Client: The target is an ester cyclase from Actinomycetes: MTTTEQNLRTARAWLLDAFNNHRVEAVPDYISEHYINVGTTALTGHEAGRAVIAQADMWAPDRHIDIRYLTATDDVVMVLFTLSGTHSGTFQDIPATGRRFSVWMSDVFRFDDAGKMIEGWVIGKGDLRAALADQSH

The starting minibinder is: SRDEEDARELADSIFRFLEREAEDGNAEKAFRILSAILKQIAESSGSDDDVVDAVFDLIRSYASQGSGEDSEDLREQIKESLESILARVISSR

Co-folded model of the target and the binder:
């Protein structure tokens, strides 16, 4: 299996096996201890991965990712997907609305030589925030 | 419409990713991964490969230019083209 094929499988499993299935214990299998989520929180490494799962468990425990496009070049994977669920808890400063949501998002992950995600860029997080905010009066 | 707003915001966010990677010296990697996913989208939707090739050529032109008035026009063309592609994806569910 080529390095790009392995990176593709790792990114898919991170989203579907770890994030979507609430498997916080699996974070070290996918994410480098040196991981940086570019342009977001100060949390790094495995704690960043655990936090994103723990937070999603609070505001959308019934979340579902539908991967629509997934490709890899060089040491990078890009995925385009929908994230759906019920807004059941506070997301950032937006209190739970109880409404269903479905938004398009993208992630880009860069991989290290050990096959772990070492940088991540979440694309469309503003769309998620806007969709959840529109559910308030 | 909601689909049009989603496409525009997603296109803007993708373009900011491209801009950041270009500033960091990673422009070619960013362009390769964006081109690969756009080709995948075009193939699955039955879209004309010429549209995707045109967007790829715009992105290459952007990466080869320094800052200036011409690069601002290219930036707008890239964002509009990304928005158009993404709007079809989002609306086709």
């Amino acid at each position: 299996m080529t390095t790009t094929e392995q990176n593709l499988r790792t990114a898919r499993a991170w989203l579907l096996d770890a994030f979507n299935n609430h498997r916080v214990e699996a974070v070290p299998d996918y994410i480098s201890e040196h991981y940086i989520n570019v342009g977001t929180t100060a949390l790094t490494g495995h704690e960043a991965g655990r936090a994103v799962i723990a937070q999603a468990d609070m505001w959308a425990p019934d979340r579902h990712i539908d991967i629509r496009y997934l490709t890899a070049t060089d040491d990078v994977v890009m995925v385009l997907f929908t994230l759906s669920g019920t807004h059941s808890g506070t997301f950032q400063d937006i209190p739970a609305t109880g409404r269903r949501f479905s938004v398009w998002m993208s992630d880009v992950f860069r991989f290290d030589d050990a096959g772990k995600m070492i940088e991540g860029w979440v694309i469309g997080k503003g769309d998620l925030r806007a969709a959840l905010a529109d559910q308030s009066h | 419409s909601r689909d049009e707003e989603d496409a525009r915001e997603l296109a803007d966010s993708i373009f900011r990713f491209l801009e950041r990677e270009a500033e960091d010296g990673n422009a070619e990697k960013a362009f390769r991964i964006l081109s690969a996913i756009l080709k995948q989208i075009a193939e699955s939707s039955g879209s004309d490969d010429d549209v995707v090739d045109a967007v790829f050529d715009l992105i290459r032109s952007y990466a080869s230019q320094g800052s200036g008035e011409d690069s601002e026009d290219l930036r707008e063309q890239i964002k509009e083209s990304l928005e158009s592609i993404l709007a079809r994806v989002i609306s086709s569910r």

All structures and effects of sequence changes here are computed predictions, not measurements.

Does S13F+K29H+R93D leave predicted binding unchanged?

Consultant: No, it drops sharply. In the starting binder, Ser13 rests against target Ile123, Lys29 forms a salt bridge with target Asp75, and Arg93 grazes target Arg68. The variant has no reliable placement, so crowding at 13 and a lost charge pair at 29 are only suspects.

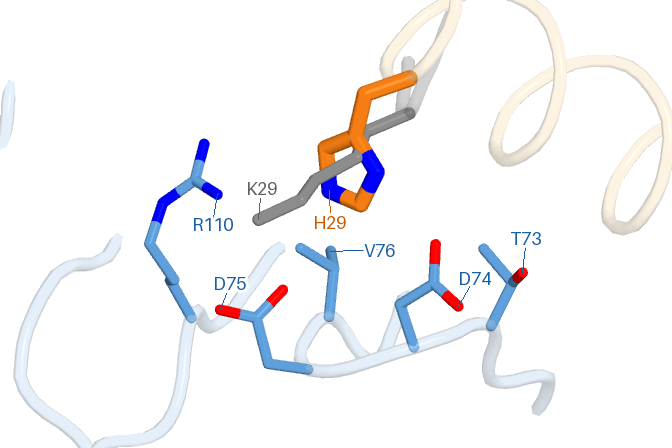
K29H near target Asp74 and Asp75, with the old side chain gray, the new one orange and target residues blue. In every panel, a dashed line is a polar contact in that particular model; the text counts only contacts that most of the models share.

Client: We are choosing designs to keep. Should E9V bind worse than the parent sequence?

Consultant: No, the prediction is about the same. Binder Glu9 lies against the similarly charged target Asp127. Valine keeps the contact without the charge, suggesting that this repulsion costs little. The parent sequence stays.

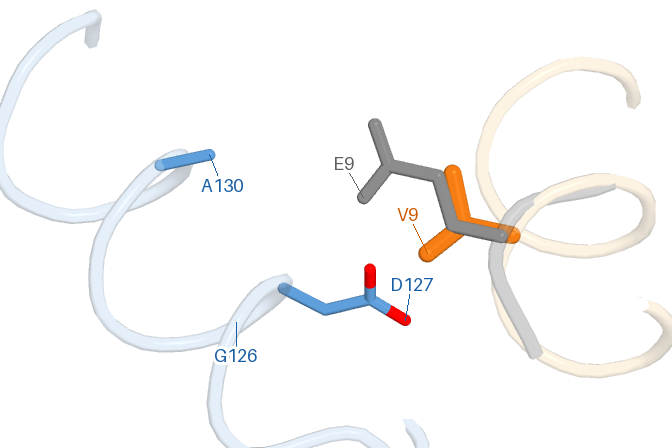
E9V beside target Gly126, Asp127 and Ala130.

Client: Would L34F count as affinity-maturing?

Consultant: No, predicted affinity erodes severely. Leu34, on the binder's second helix, touches target Met78. With phenylalanine, no dependable complex emerges. The rigid ring may be too bulky here, disturbing either the interface or the binder's own packing.

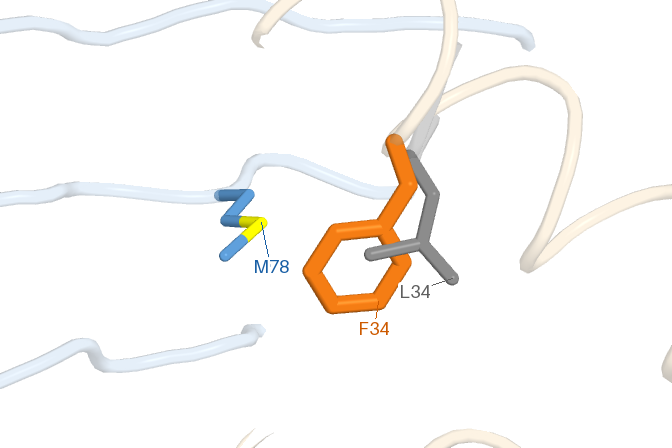
L34F with target Met78.

Client: I'm worried I14Y might wreck binding. Should I be?

Consultant: No, it is predicted to enhance binding. Ile14, on the binder's first helix, lies against target Met78 and Ile123. Tyrosine keeps both contacts and hydrogen-bonds to target Ser106. Its ring probably suits the greasy surface while its hydroxyl reaches a polar partner. Binder Leu10 also gains target Leu80, though Leu34 loses Met78. This becomes the parent sequence.

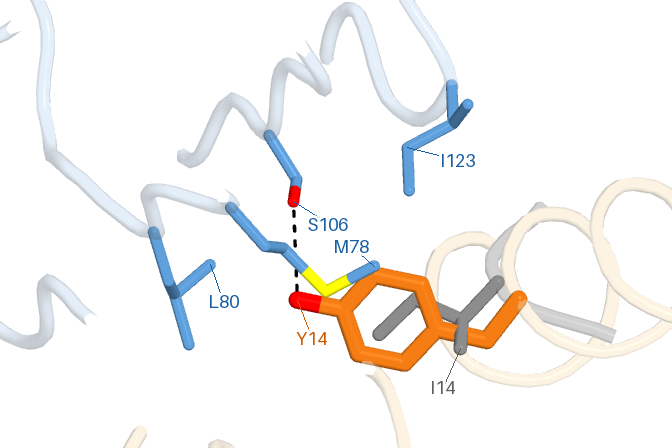
I14Y among target Met78, Leu80, Ser106 and Ile123.

Client: Does D6P+E9R+Y14R improve complementarity at the interface?

Consultant: No, predicted binding is far worse. In the parent sequence, Asp6 contacts target Trp104, Glu9 skims target Gly126 and Asp127, and Tyr14 bonds to target Ser106. The variant finds no convincing position. Proline can disrupt a helix and arginine at 14 would put charge on a greasy patch, but neither is tested alone.

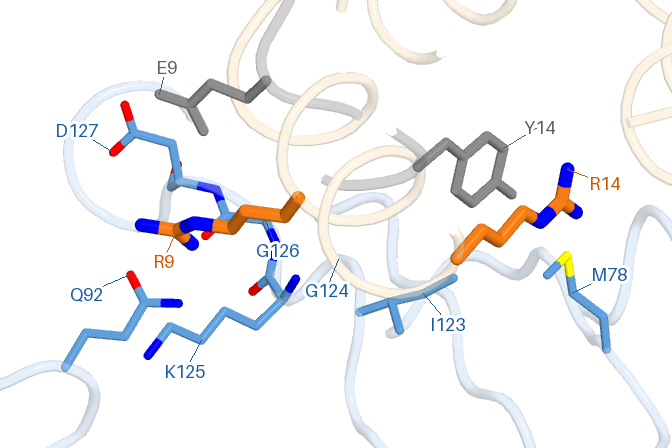
Y14R and E9R laid onto the earlier design's pose, near target Met78, Ile123 and Asp127.

Client: Is E5R+S13G+S61E expected to bind more tightly than the parent sequence?

Consultant: Yes, more tightly in the prediction. Binder Glu5 has no lasting contact, whereas Arg5 forms salt bridges with target Asp127 and Asp134. Gly13 gives up serine's hydrogen bond to the backbone of target Ile123, and position 61 stays off the interface. Charge matching or extra room at 13 could explain the gain. All three changes carry forward.

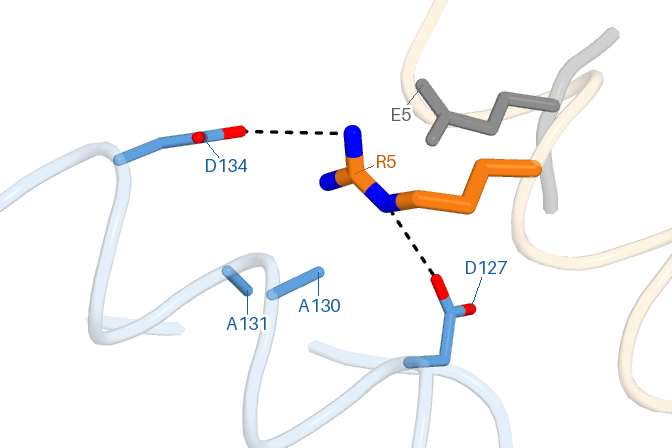
E5R near target Asp127, Ala130 and Asp134.

Client: Does D6Q+A22V leave modelled binding where it is?

Consultant: No, it goes up. Binder Asp6 sits by the negative target Asp127, while the longer Gln6 also hydrogen-bonds to the backbone of target Trp104. Binder Arg2 now pairs with Asp127 and Glu9 bonds to nearby target backbone, although Arg5 loses target Asp134. Position 22 makes no stable contact either way, so glutamine is the likelier contributor, without proof. Both join the parent sequence.

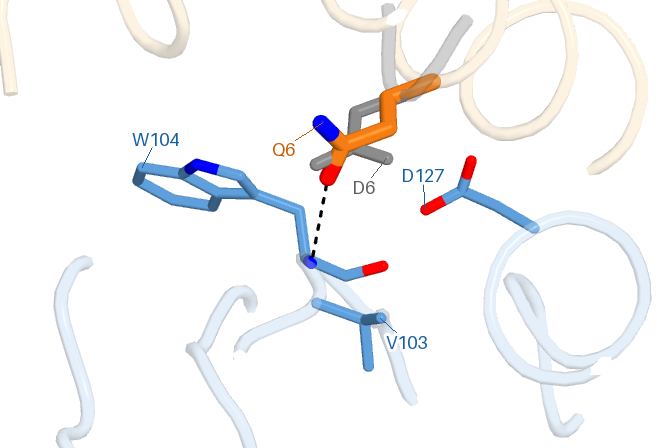
D6Q beside target Val103, Trp104 and Asp127.

Client: Should G13V+I37T bind worse than the parent sequence?

Consultant: Yes, far worse by prediction. Binder Val13 presses on target Ile123, which glycine only brushes. Binder Ile37 spans target Tyr69, Thr71 and Met78, whereas threonine hydrogen-bonds to Thr71 and loses Tyr69. Crowding at 13 or thinner hydrophobic cover at 37 may outweigh the new bond.

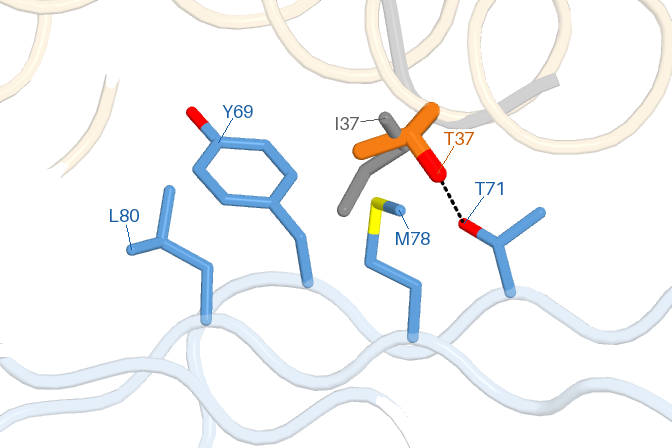
I37T among target Tyr69, Thr71, Met78 and Leu80.

Client: Would L10I+E21Q+R32K mature the affinity?

Consultant: No, predicted affinity stays flat. Binder Ile10 keeps leucine's contacts with target Leu80, Met105 and Ile123, adding Trp104. Binder Lys32 retains the salt bridge to target Asp74. Gln21 removes a negative charge near target Glu119, but binder Arg20 loses its bridge to that residue. The parent sequence stands.

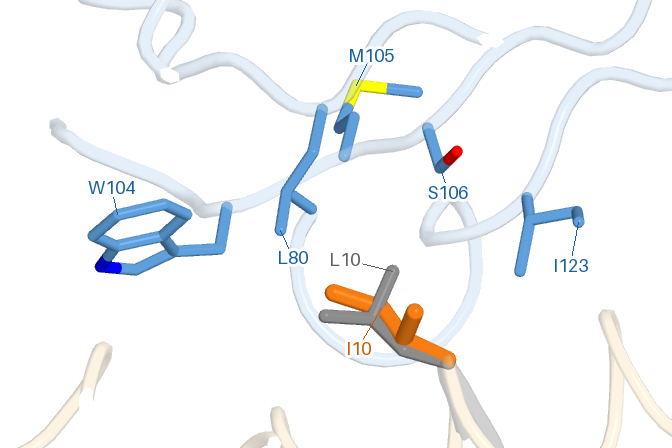
L10I among target Leu80, Trp104, Met105 and Ile123.

Client: Should I worry that E21Q+R93I might ruin binding?

Consultant: No, predicted binding hardly moves. The binder's terminal Arg93 just reaches target Trp104, while isoleucine settles against it and target Arg68. Gln21 again removes the repulsion with target Glu119, and binder Arg20 again loses its bridge. These effects may be small or may cancel, and neither change is kept.

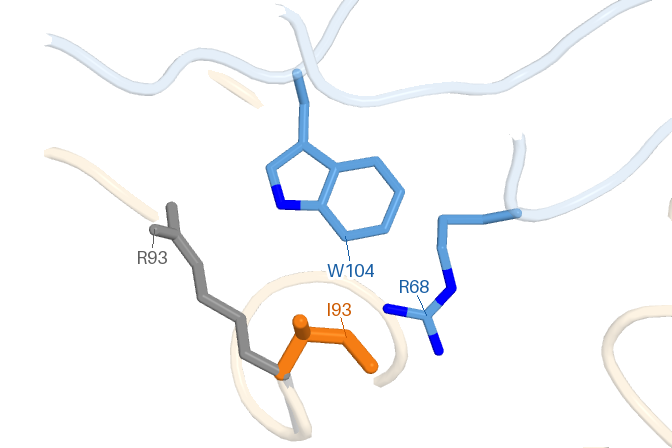
R93I beside target Arg68 and Trp104.

Client: Does A36Q make for a better-fitting interface?

Consultant: No, predicted binding is essentially unchanged. Binder Ala36 touches target Thr71, and glutamine adds hydrogen bonds to Thr71 and the backbone of target Ala72. Binder Ile33 meanwhile loses its backbone bond to target Thr73. The new bonds may only replace that one and bonds to water, so alanine stays.

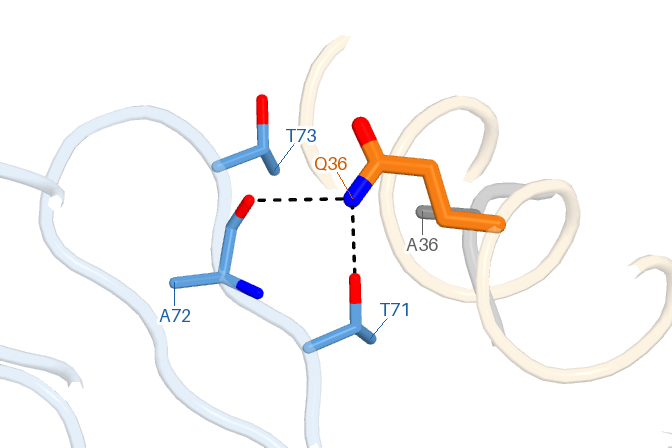
A36Q beside target Thr71, Ala72 and Thr73.

Client: Does K29Y+I33F+S44K hold the target more tightly than the parent sequence?

Consultant: No, less tightly in the prediction. Binder Tyr29 trades lysine's salt bridge with target Asp75 for hydrogen bonds. Phe33 leaves isoleucine's contacts with target Thr71, Ala72 and Thr73 and reaches toward Val108. Lys44 still touches target Tyr69 but loses serine's hydrogen bond to it. Any of these losses could be responsible.

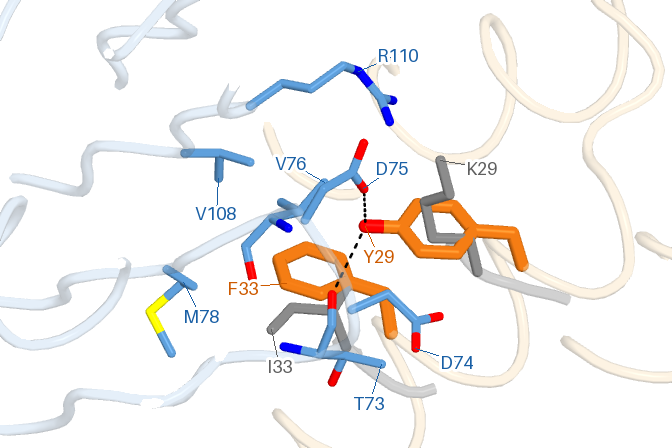
I33F and K29Y near target Thr73, Asp75, Val76, Met78 and Val108.

Client: Does R32K alone leave binding unchanged?

Consultant: Yes, the prediction is about level. Either side chain on the binder forms a salt bridge with target Asp74, so both positive residues appear to serve. The parent sequence keeps arginine.

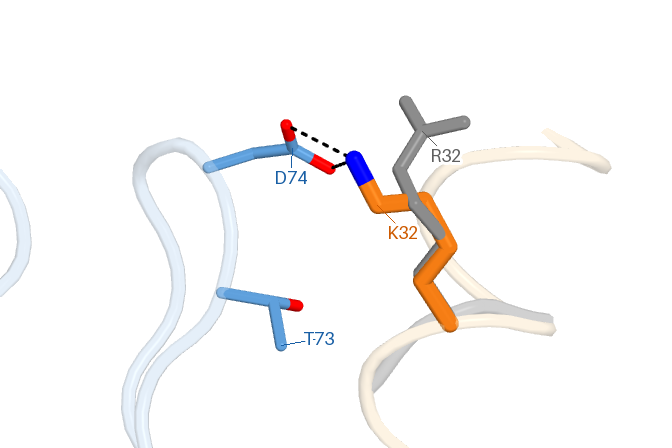
R32K beside target Thr73 and Asp74.

Client: Would you expect Q6E+E9D+R20E to bind worse than the parent sequence?

Consultant: No, I expect about the same. Binder Glu6 preserves the backbone bond to target Trp104, so reach may matter more than neutrality there. The shorter Asp9 loses glutamate's backbone bonds along target Gly124 to Asp127. Glu20 trades arginine's bridge with target Glu119 for a hydrogen bond to Trp121, while binder Glu21 pairs with target Arg110, perhaps compensating. None is adopted.

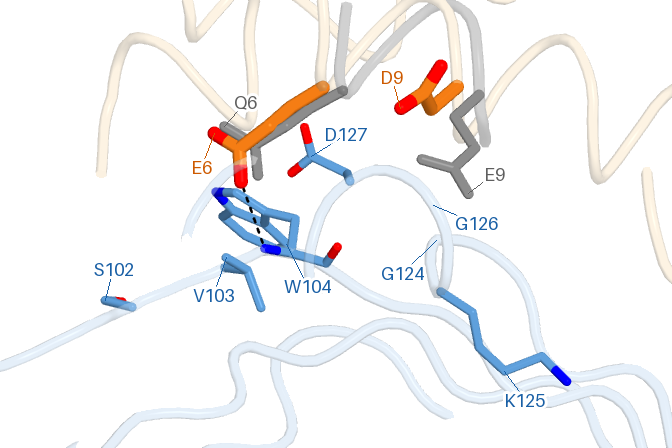
E9D and Q6E near target Trp104 and Gly124 to Asp127.

Client: Is L10Y+L34I+A36V an affinity-maturing combination?

Consultant: No, predicted affinity falls steeply. Binder Tyr10 loses leucine's contacts with target Leu80 and Met105 and bonds to the backbone of Trp104, which binder Gln6 no longer holds. Ile34 retains only a faint contact with target Met78, and Val36 still touches target Thr71. The larger ring may displace Gln6, though the other changes could share the blame.

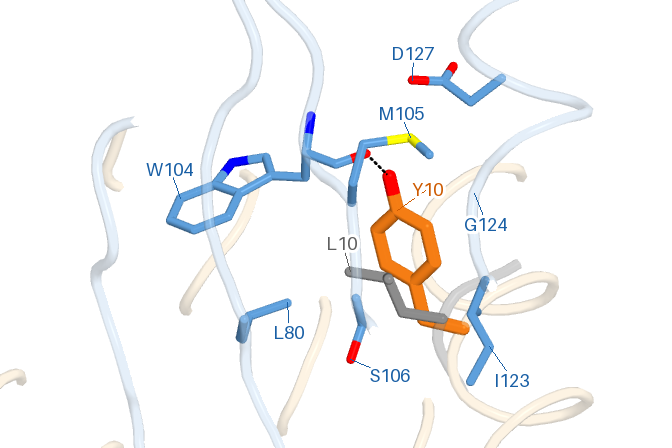
L10Y among target Leu80, Trp104, Met105 and Ile123.

Client: I'm uneasy about E9N+I41M. Could it spoil binding?

Consultant: No, it is predicted to make little difference. Binder Asn9 hydrogen-bonds to target Asp127 in place of glutamate's backbone bonds, again suggesting a tolerant position. Binder Met41 keeps isoleucine's contact with target Tyr69 and adds Leu80. The parent sequence is retained.

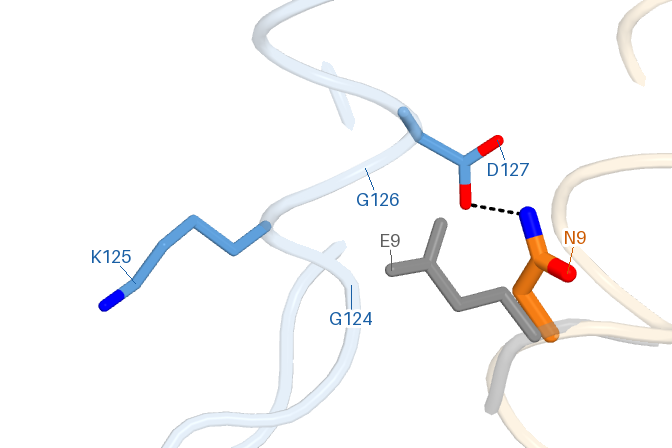
E9N beside target Gly124 to Asp127.

Client: Does F17M+I37E+I90L improve complementarity with the target?

Consultant: No, modelled binding worsens greatly. Binder Met17 keeps phenylalanine's partners, target Met78, Val108 and Trp121, and Leu90 stays on target Trp104. Glu37 loses target Tyr69 and puts charge against Met78, while binder Ile33 slips off target Thr71 and Ala72. As with threonine, a polar residue at 37 is the suspect, though it is never isolated.

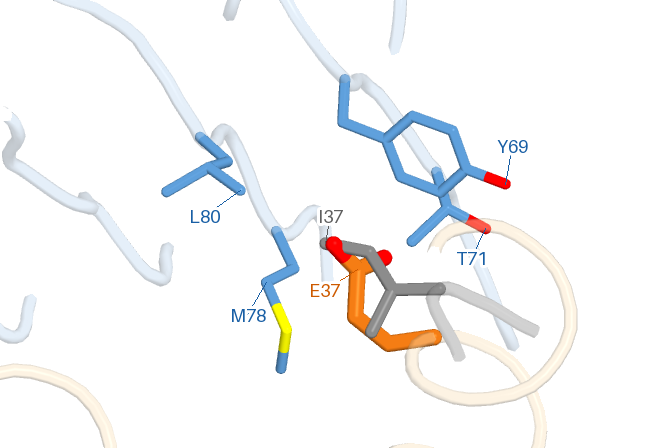
I37E among target Tyr69, Thr71, Met78 and Leu80.

Client: Which design comes out best overall?

Consultant: The one carrying E5R+D6Q+S13G+I14Y+A22V+S61E, which has a confidently modelled interface and is predicted to bind far better than the start: SRDERQARELADGYFRFLEREVEDGNAEKAFRILSAILKQIAESSGSDDDVVDAVFDLIREYASQGSGEDSEDLREQIKESLESILARVISSR

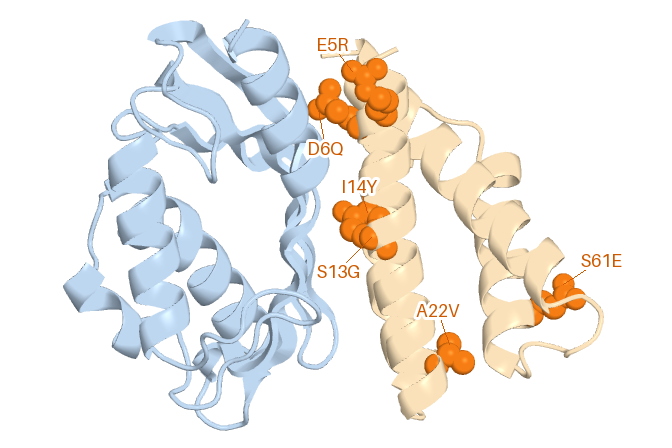
The final complex, with the target pale blue, the binder pale orange and side chains that differ from the start as orange spheres.

Client: What does this target want from a binder?

Consultant: The predictions favor hydrophobic cover of its strands around Tyr69, Met78, Leu80, Ile123 and Trp121, supplied by binder Leu10, Tyr14, Phe17, Ile33, Leu34, Ile37 and Ile41. Binder Val89 and Ile90 cover target Trp104. Tyrosine at 14, combining a ring with a bond to target Ser106, gives the only gain traced to a single change.

Around that core, they favor glutamine or glutamate at binder position 6 to reach the backbone of target Trp104, and positive residues at 29 and 32 facing target Asp75 and Asp74. Arg5 and Gly13 arrive together in an improved design, so their separate value is uncertain. Binder position 9 accepts valine, aspartate or asparagine, and extra contacts at 36, 41 and 93 bring no clear benefit.

They argue most directly against phenylalanine at binder position 34. On evidence from combined changes only, they also discourage proline at 6, rings at 10 or 33, bulk at 13, charge at 14 and polar side chains at 37.